Biochemist: The target is a bacterial NIL domain-containing protein: MTSARFHLTFPEHLISEPVIHRVGSEFGLVTNIRRANIEERYAWVILEMDGPEEAIARAVEWLASQGVQVDRIEG

The starting antibody Fv, numbered sequentially along each chain, is: VH: QVQLVQSGAEVKKPGASVKVSCKASGYTSTQYSMHWVRQAPGQGLEWMGRISLYVDLIKYAPRLQDRVTMTRDTSTSTVYMELSSLRSEDTAVYYCARFDYPGKDPKVVWGQGTTVTVSS VL: DVVMTQSPLSLPVTLGQPASISCKSSQSLVWNNGNNYLNWFQQRPGQSPRRLIYKASNRASGVPDRFSGSGSGTDFTLKISRVEAEDVGVYYCMQTMHSPYTFGQGTRLEIK

The predicted pose of the binder on its target:
């Protein structure tokens, strides 16, 4: 079981999509939004993910595949 | 279908370094992590770490973190594993592997292995 | 690190007979959603490993249905209902719940 934090930068077309909900529901992770900045054309979130190491790795790969910029900031 | 092709066998002296390459072919997107696993002669498997091809995410096994470096070249779909300060116990076959999740033909794809022999 | 302990380490089996391999982990591998992050791999002589089972009980694509996995938490079992000559090799359990990923020491299956 692992806890990790990521800075997520969202492309404009994903700002209105429930991406963080899908991380939690599709990968079985507990997510916690630590900080966020949501603007009309730009959004970033510091997201904490808690769960199985494999599930966190898969969620990060999925986010990247959707065009989210993912940067690990702790752990 | 994805294939992973590794560089050839290496013979090294203690204290040297080795750099093994792993090239992915057979698909156009490499939005997955590549893992490295080694196997000493007659021994079991040891996970060494993983490197993401799309994001700056690398995780090393703590036992090896001071000696292992993983890098990537996304333009050639190639990842590298470098192990420094080699010792005789580093003699092993080194595998790269992509550990896919289910939902699409969920095989784990492994390279053919690279034999590294460390002898004085 | 999570220690994965397999038994037996050597398993001679008569063709056509069942085989069973135990894997025990030093920490729980079950998550709140009921999934167990435990894999089984087969390594035939001279070959790279291949995954047989993921999430404790799900057969990977292309794996014959004579292979099955069971267990939860810390105790897991791989079963082969009827051993065939092609099943010779070493079998490893591997956990992906905790960092670093760790393997069991392996079980060598041989035809006697």

Structural biologist: All structures and binding changes here are computed predictions, unconfirmed by measurement.

Biochemist: The first mutant combines heavy Y32H, heavy P102Y and light M97L. Heavy Y32 and P102 graze target E61 and R58, while light M97 contacts target M1 and P52 and makes backbone hydrogen bonds to M1 and E53. How does it look for binding?

Structural biologist: Unremarkable, with predicted binding about unchanged, so the start remains the parent. Light L97 keeps the bond to target M1 but loses the one to E53, and the pose shifts.

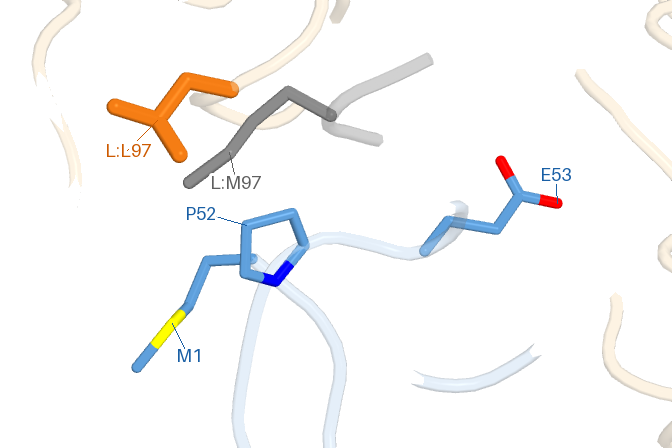
Light M97L, old side chain gray and new orange, with target M1, P52 and E53 in blue. Here and below, any dashes link polar atoms that lie close in one sampled model; the text follows the consensus of the predictions, so the two can differ.

Biochemist: Next come light W31T, T96K and Y101R. The tryptophan lies against target M1, D50, G51 and P52 and hydrogen-bonds to the G28 backbone. The threonine bonds to target E54, and the tyrosine touches E53. Keep or drop?

Structural biologist: Drop it; predicted binding suffers badly. No reliable pose emerges, but losing two contacting aromatic rings could be costly.

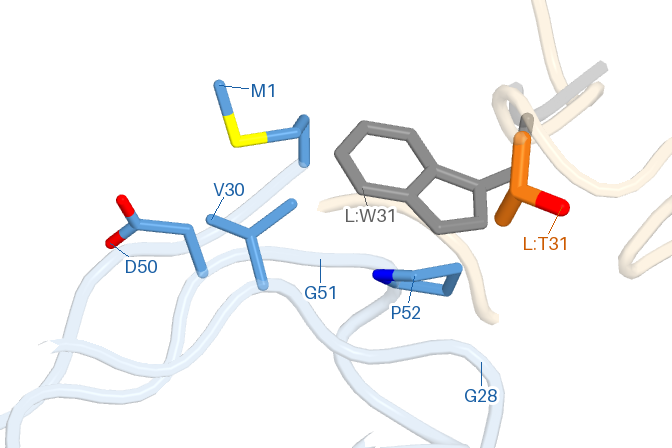
Light W31T, overlaid on the parent's pose, with target M1, G28 and P52.

Biochemist: Light W31L, Y37M and S99K replace that tryptophan, a tyrosine against target P52 and E54, and a serine against E53. Is binding worse or better?

Structural biologist: Far worse, as modelled, and the placement is uncertain. Aliphatic side chains may be poor replacements for the rings around target P52.

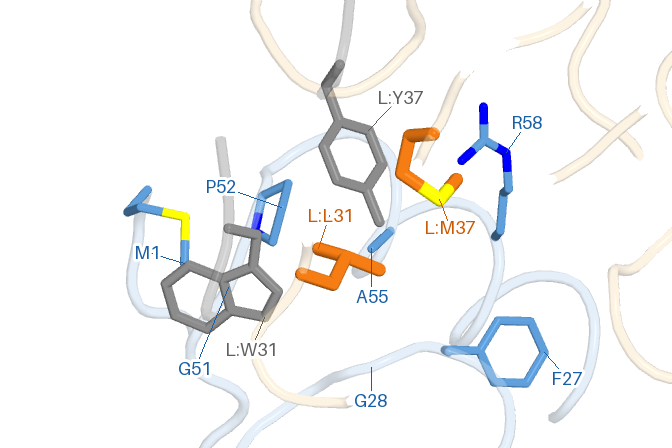
Light W31L and Y37M with target M1, G28, P52 and A55.

Biochemist: Heavy Q31 touches target S65, while heavy L53 has no lasting contact. How does heavy Q31F and L53E plus light W31S compare with the parent in affinity?

Structural biologist: It is predicted to fall far short, with no dependable pose. Losing light W31 is again a suspect, though it is not isolated.

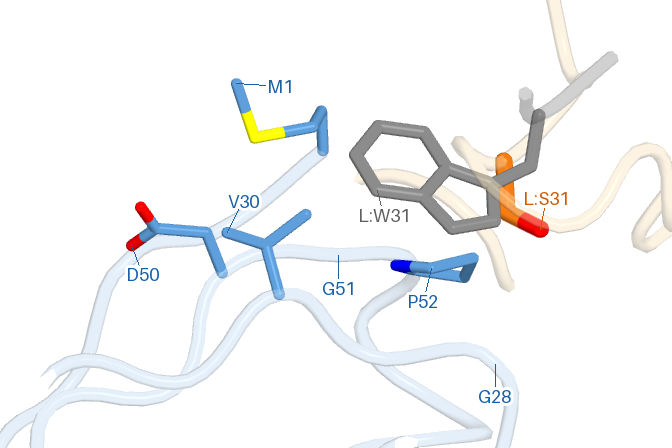
Light W31S, overlaid on the parent's pose, with target M1, G51 and P52.

Biochemist: Heavy L57 rests against target F6, V60 and R72, heavy K59 forms a salt bridge with target E53, and heavy Y101 touches target R58. Tell me whether heavy L57H, K59R and Y101G leave binding better or worse.

Structural biologist: Far better in the prediction, and this becomes the parent. Heavy H57 keeps the packing and adds a hydrogen bond to target R72. Heavy R59 keeps the bridge and bonds to the target G75 backbone. These polar additions may explain the gain, but no single substitution can be credited.

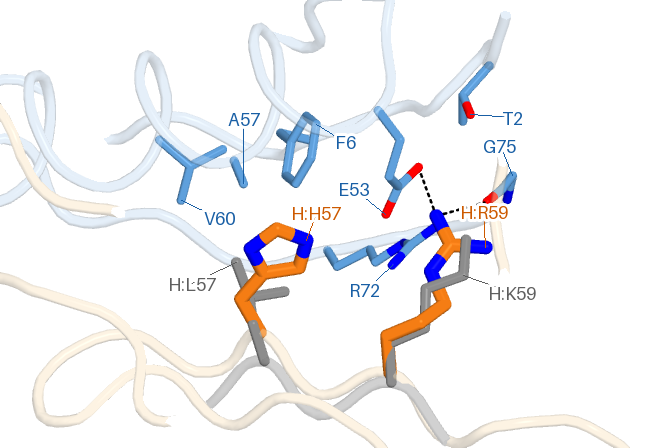
Heavy L57H and K59R with target F6, E53, V60, R72 and G75.

Biochemist: Heavy K104 makes a backbone hydrogen bond to target R58. Does heavy K104D undermine what the parent does well?

Structural biologist: No, predicted binding keeps pace, and the parent stays. The aspartate only brushes target R58, forming no salt bridge despite its complementary charge.

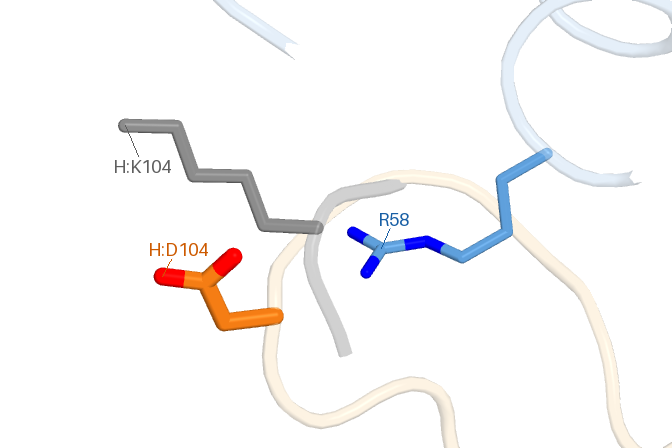
Heavy K104D with target R58.

Biochemist: Heavy Q31F and D105Y plus light W31S alter the contact with target S65, a faint one with R58, and the packing around P52. How does that look?

Structural biologist: Poor; predicted binding deteriorates sharply. The pose is unresolved, but serine presumably cannot cover the surface that tryptophan does.

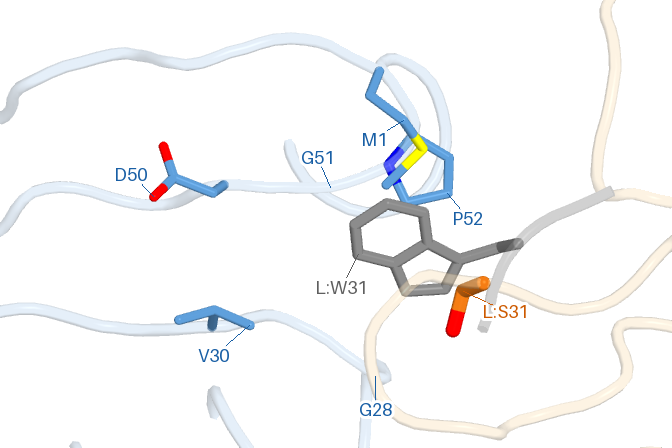
Light W31S with target M1, G28, D50 and P52.

Biochemist: Heavy V55 nestles against target V60, A64 and V70, heavy P102 meets target W62, and heavy K104 bonds to target R58. Would you keep heavy V55L, P102L and K104D?

Structural biologist: Drop them; computed binding suffers. All those contacts fade. Since K104D alone is neutral, the leucines probably fit less well than the compact residues they replace.

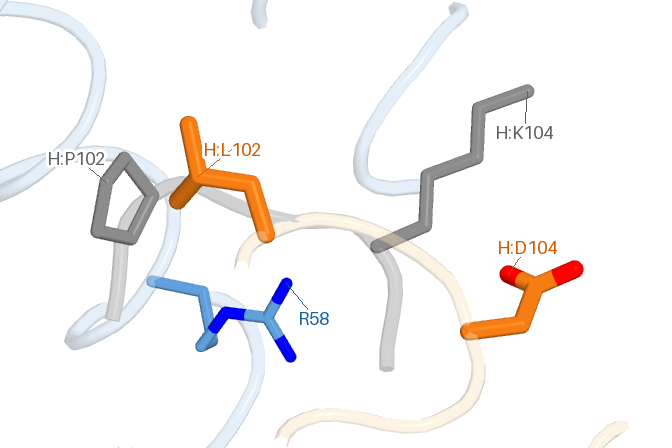
Heavy P102L and K104D with target R58, the parent overlaid on the mutant's pose.

Biochemist: Heavy H57 touches target F6, V60 and R72, hydrogen-bonding to the last. Is binding worse or better with heavy H57D?

Structural biologist: Better, by prediction, making this the parent. Aspartate trades the packing for a salt bridge with target R72. That arginine lies near positively charged heavy R59, so a negative charge may also ease their repulsion.

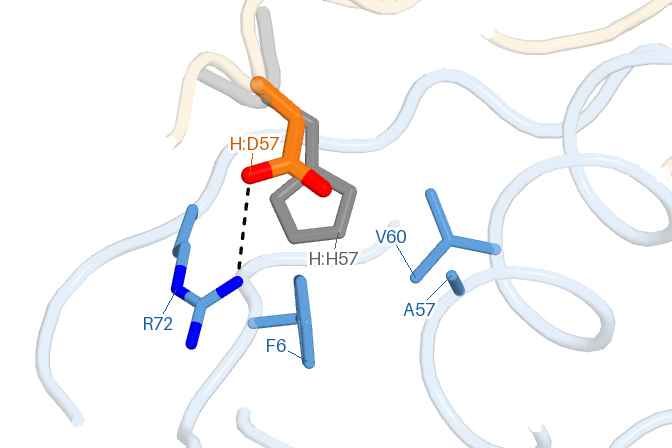
Heavy H57D with target F6, V60 and R72.

Biochemist: Heavy R50 bridges to target E53, light Y37 lies against target P52 and E54, and light N39 skims E54. How does heavy R50N with light Y37L and N39D compare with the parent?

Structural biologist: Its predicted affinity falls far short, without a trustworthy pose. Removing a positive charge and adding a negative one probably suits this acidic patch badly, and the lost ring may contribute.

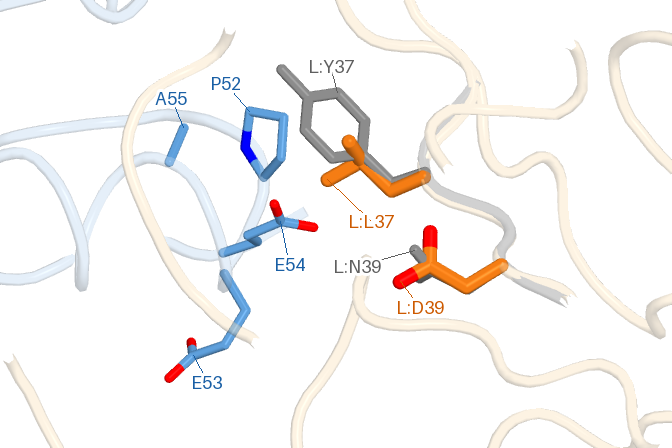
Light Y37L and N39D, overlaid on the parent's pose, with target P52, E53 and E54.

Biochemist: Heavy G101 bonds through its backbone to target R58. Tell me whether heavy G101Y leaves binding better or worse.

Structural biologist: Neither; modelled binding looks about equal, so the parent stands. The tyrosine only grazes R58. This suggests that glycine does not account for the earlier gain.

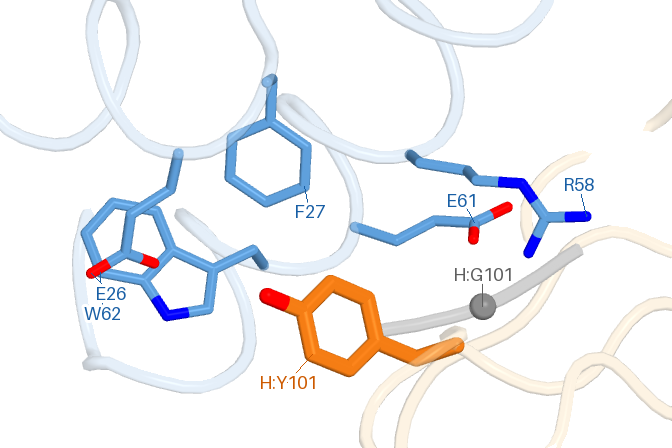
Heavy G101Y with target F27, R58, E61 and W62.

Biochemist: Now heavy G101Y joins heavy F99W and light H98Y. Heavy F99 has no stable contact, while light H98 touches target M1 and bonds to its backbone. Does this undermine the parent?

Structural biologist: No, it builds on it, with better predicted binding, and becomes the parent. Heavy Y101 now lies against target A57, R58 and E61, keeping the backbone bond. Heavy W99 brushes target E54, and light Y98 touches target M1 without the hydrogen bond. As G101Y alone is neutral, the other substitutions seem to matter, perhaps by helping its ring settle.

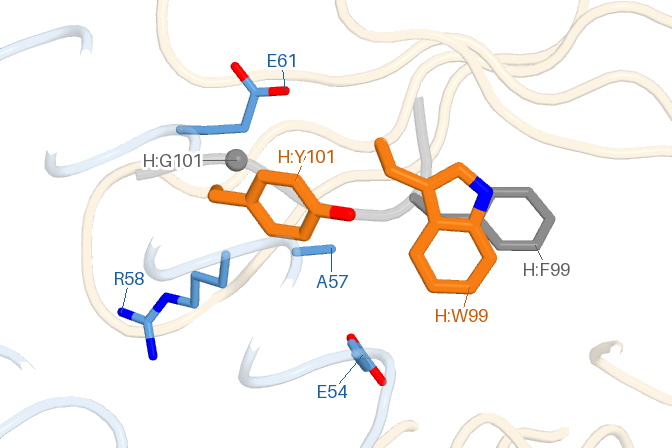
Heavy G101Y and F99W with target E54, A57, R58 and E61.

Biochemist: Heavy Y32 grazes target E61, light T96 holds target E54 through backbone and side-chain hydrogen bonds, and light Y98 touches target M1. How does heavy Y32H with light T96F and Y98F look?

Structural biologist: Poor; predicted binding deteriorates. Heavy H32 gains a backbone bond to target E61 and both phenylalanines keep their packing, but light F96 has no hydroxyl for target E54, a plausible cause.

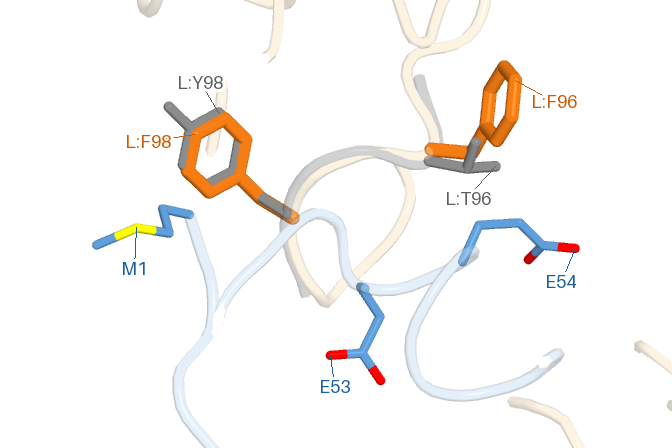
Light T96F and Y98F with target M1, E53 and E54.

Biochemist: Light T96E alone replaces that same partner of target E54. Keep it or drop it?

Structural biologist: Drop it; binding is expected to suffer greatly. The backbone bond survives, but the side-chain bond gives way to neighbouring carboxylates, which probably repel.

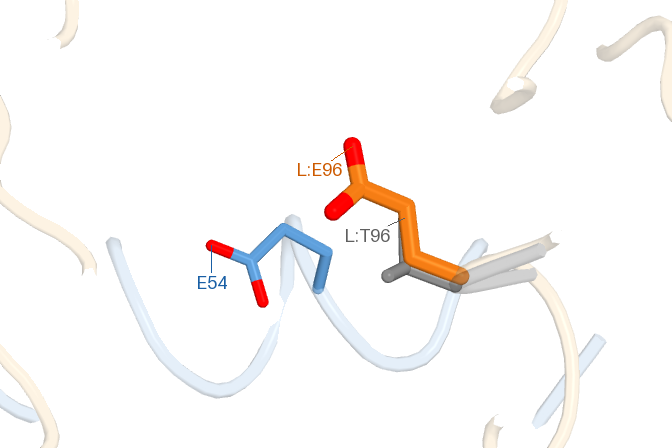
Light T96E with target E54.

Biochemist: Heavy Q31 touches target E61 and bonds to S65, heavy R59 engages target E53, R72 and G75, and light W31 covers target M1, G51 and P52. Is binding worse or better with heavy Q31Y, heavy R59K and light W31D?

Structural biologist: Worse, as computed. Heavy Y31 meets target A64 and S65 without the bond, heavy K59 loses the links to target E53 and G75, and light D31 retains only target P52. Any of these losses could contribute.

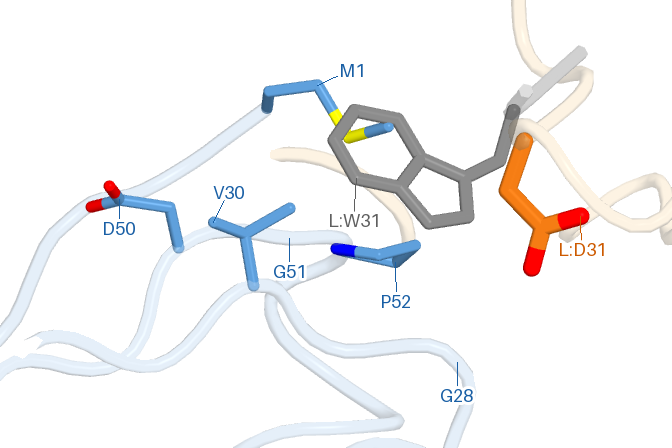
Light W31D with target M1, G28, G51 and P52.

Biochemist: Heavy R59K with light W31F and Y98H changes that arginine and tryptophan again, plus the tyrosine against target M1. How does its affinity compare?

Structural biologist: It falls far short of the parent in the prediction. Light F31 keeps the packing but cannot bond to target G28, and heavy K59 bridges to target E53 but misses G75. Those bonds may matter, although light H98 regains one to target M1. The contacts don't explain why this drop exceeds the previous one.

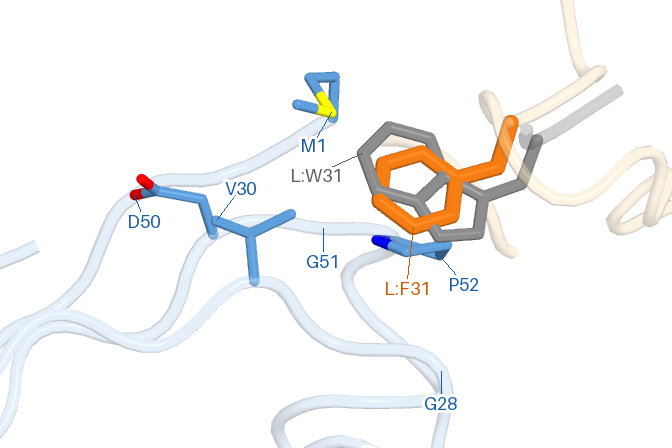
Light W31F with target M1, G28, G51 and P52.

Biochemist: Heavy V55 sits against target V60 and V70, heavy Y101 against target A57, R58 and E61, and light Y101 against target E53. Tell me whether heavy V55R, heavy Y101K and light Y101Q leave binding better or worse.

Structural biologist: Much worse, by prediction. All three new side chains make only glancing contact. Flexible polar residues probably cannot reproduce the packing of valine and the rings.

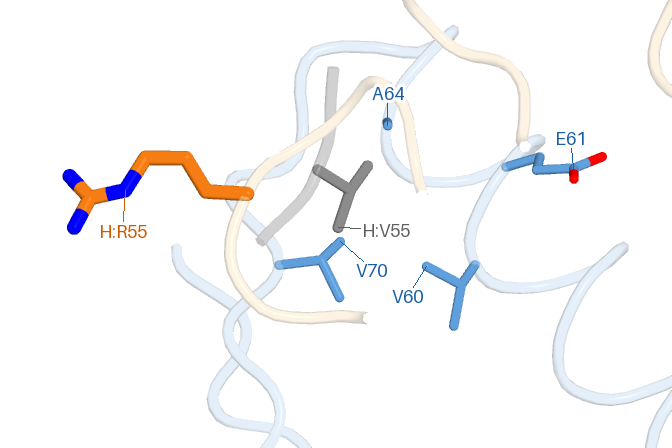
Heavy V55R with target V60, E61, A64 and V70.

Biochemist: Heavy R50K, heavy Y101W and light Y98M alter the bridge to target E53, the ring against A57, R58 and E61, and the contact with M1. Do they undermine the parent?

Structural biologist: Yes, they severely undermine predicted binding. Heavy K50 loses the bridge yet stays near positive target R72, heavy W101 meets target F27 and R58 instead, and light M98 only skims target M1 and E53. Preserving charge or aromaticity seems insufficient when the shape changes.

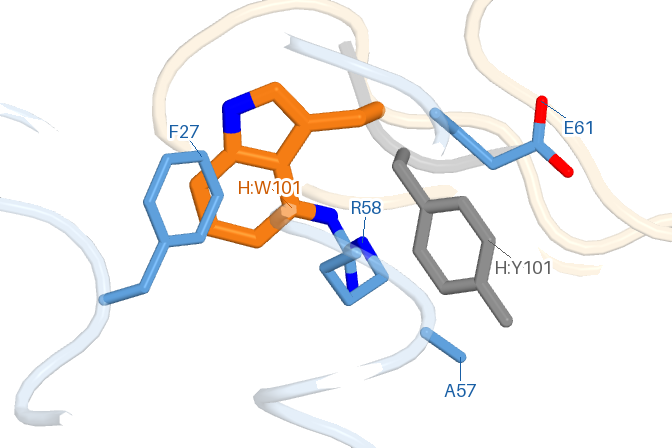
Heavy Y101W with target F27, A57, R58 and E61.

Biochemist: Which design ranks highest overall?

Structural biologist: The current parent, carrying heavy L57D, K59R and F99W and light H98Y, with heavy Y101 restored. It has a confidently modelled interface and is predicted to bind far better than the start: VH: QVQLVQSGAEVKKPGASVKVSCKASGYTSTQYSMHWVRQAPGQGLEWMGRISLYVDDIRYAPRLQDRVTMTRDTSTSTVYMELSSLRSEDTAVYYCARWDYPGKDPKVVWGQGTTVTVSS VL: DVVMTQSPLSLPVTLGQPASISCKSSQSLVWNNGNNYLNWFQQRPGQSPRRLIYKASNRASGVPDRFSGSGSGTDFTLKISRVEAEDVGVYYCMQTMYSPYTFGQGTRLEIK

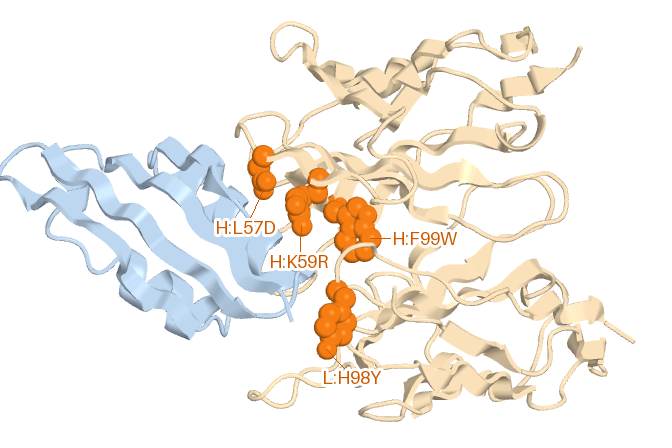
The final complex, target pale blue and binder pale orange, with side chains that differ from the start as orange spheres.

Biochemist: What does this target want from a binder?

Structural biologist: The predictions favor arginines at heavy 50 and 59 for target E53, aspartate at heavy 57 for target R72, and a small hydrogen-bonding threonine at light 96 for target E54. They also favor light W31 and Y37 around target P52, light Y98 against target M1, compact heavy V55 against target V60 and V70, and tyrosines at heavy and light 101 against target R58 and E53, respectively.

The clearest evidence concerns heavy 57 and light 96, where single substitutions change predicted binding; the rest is inferred from combinations. The predictions argue against placing an acid beside target E54, replacing light W31, enlarging heavy V55, or treating lysine as interchangeable with arginine.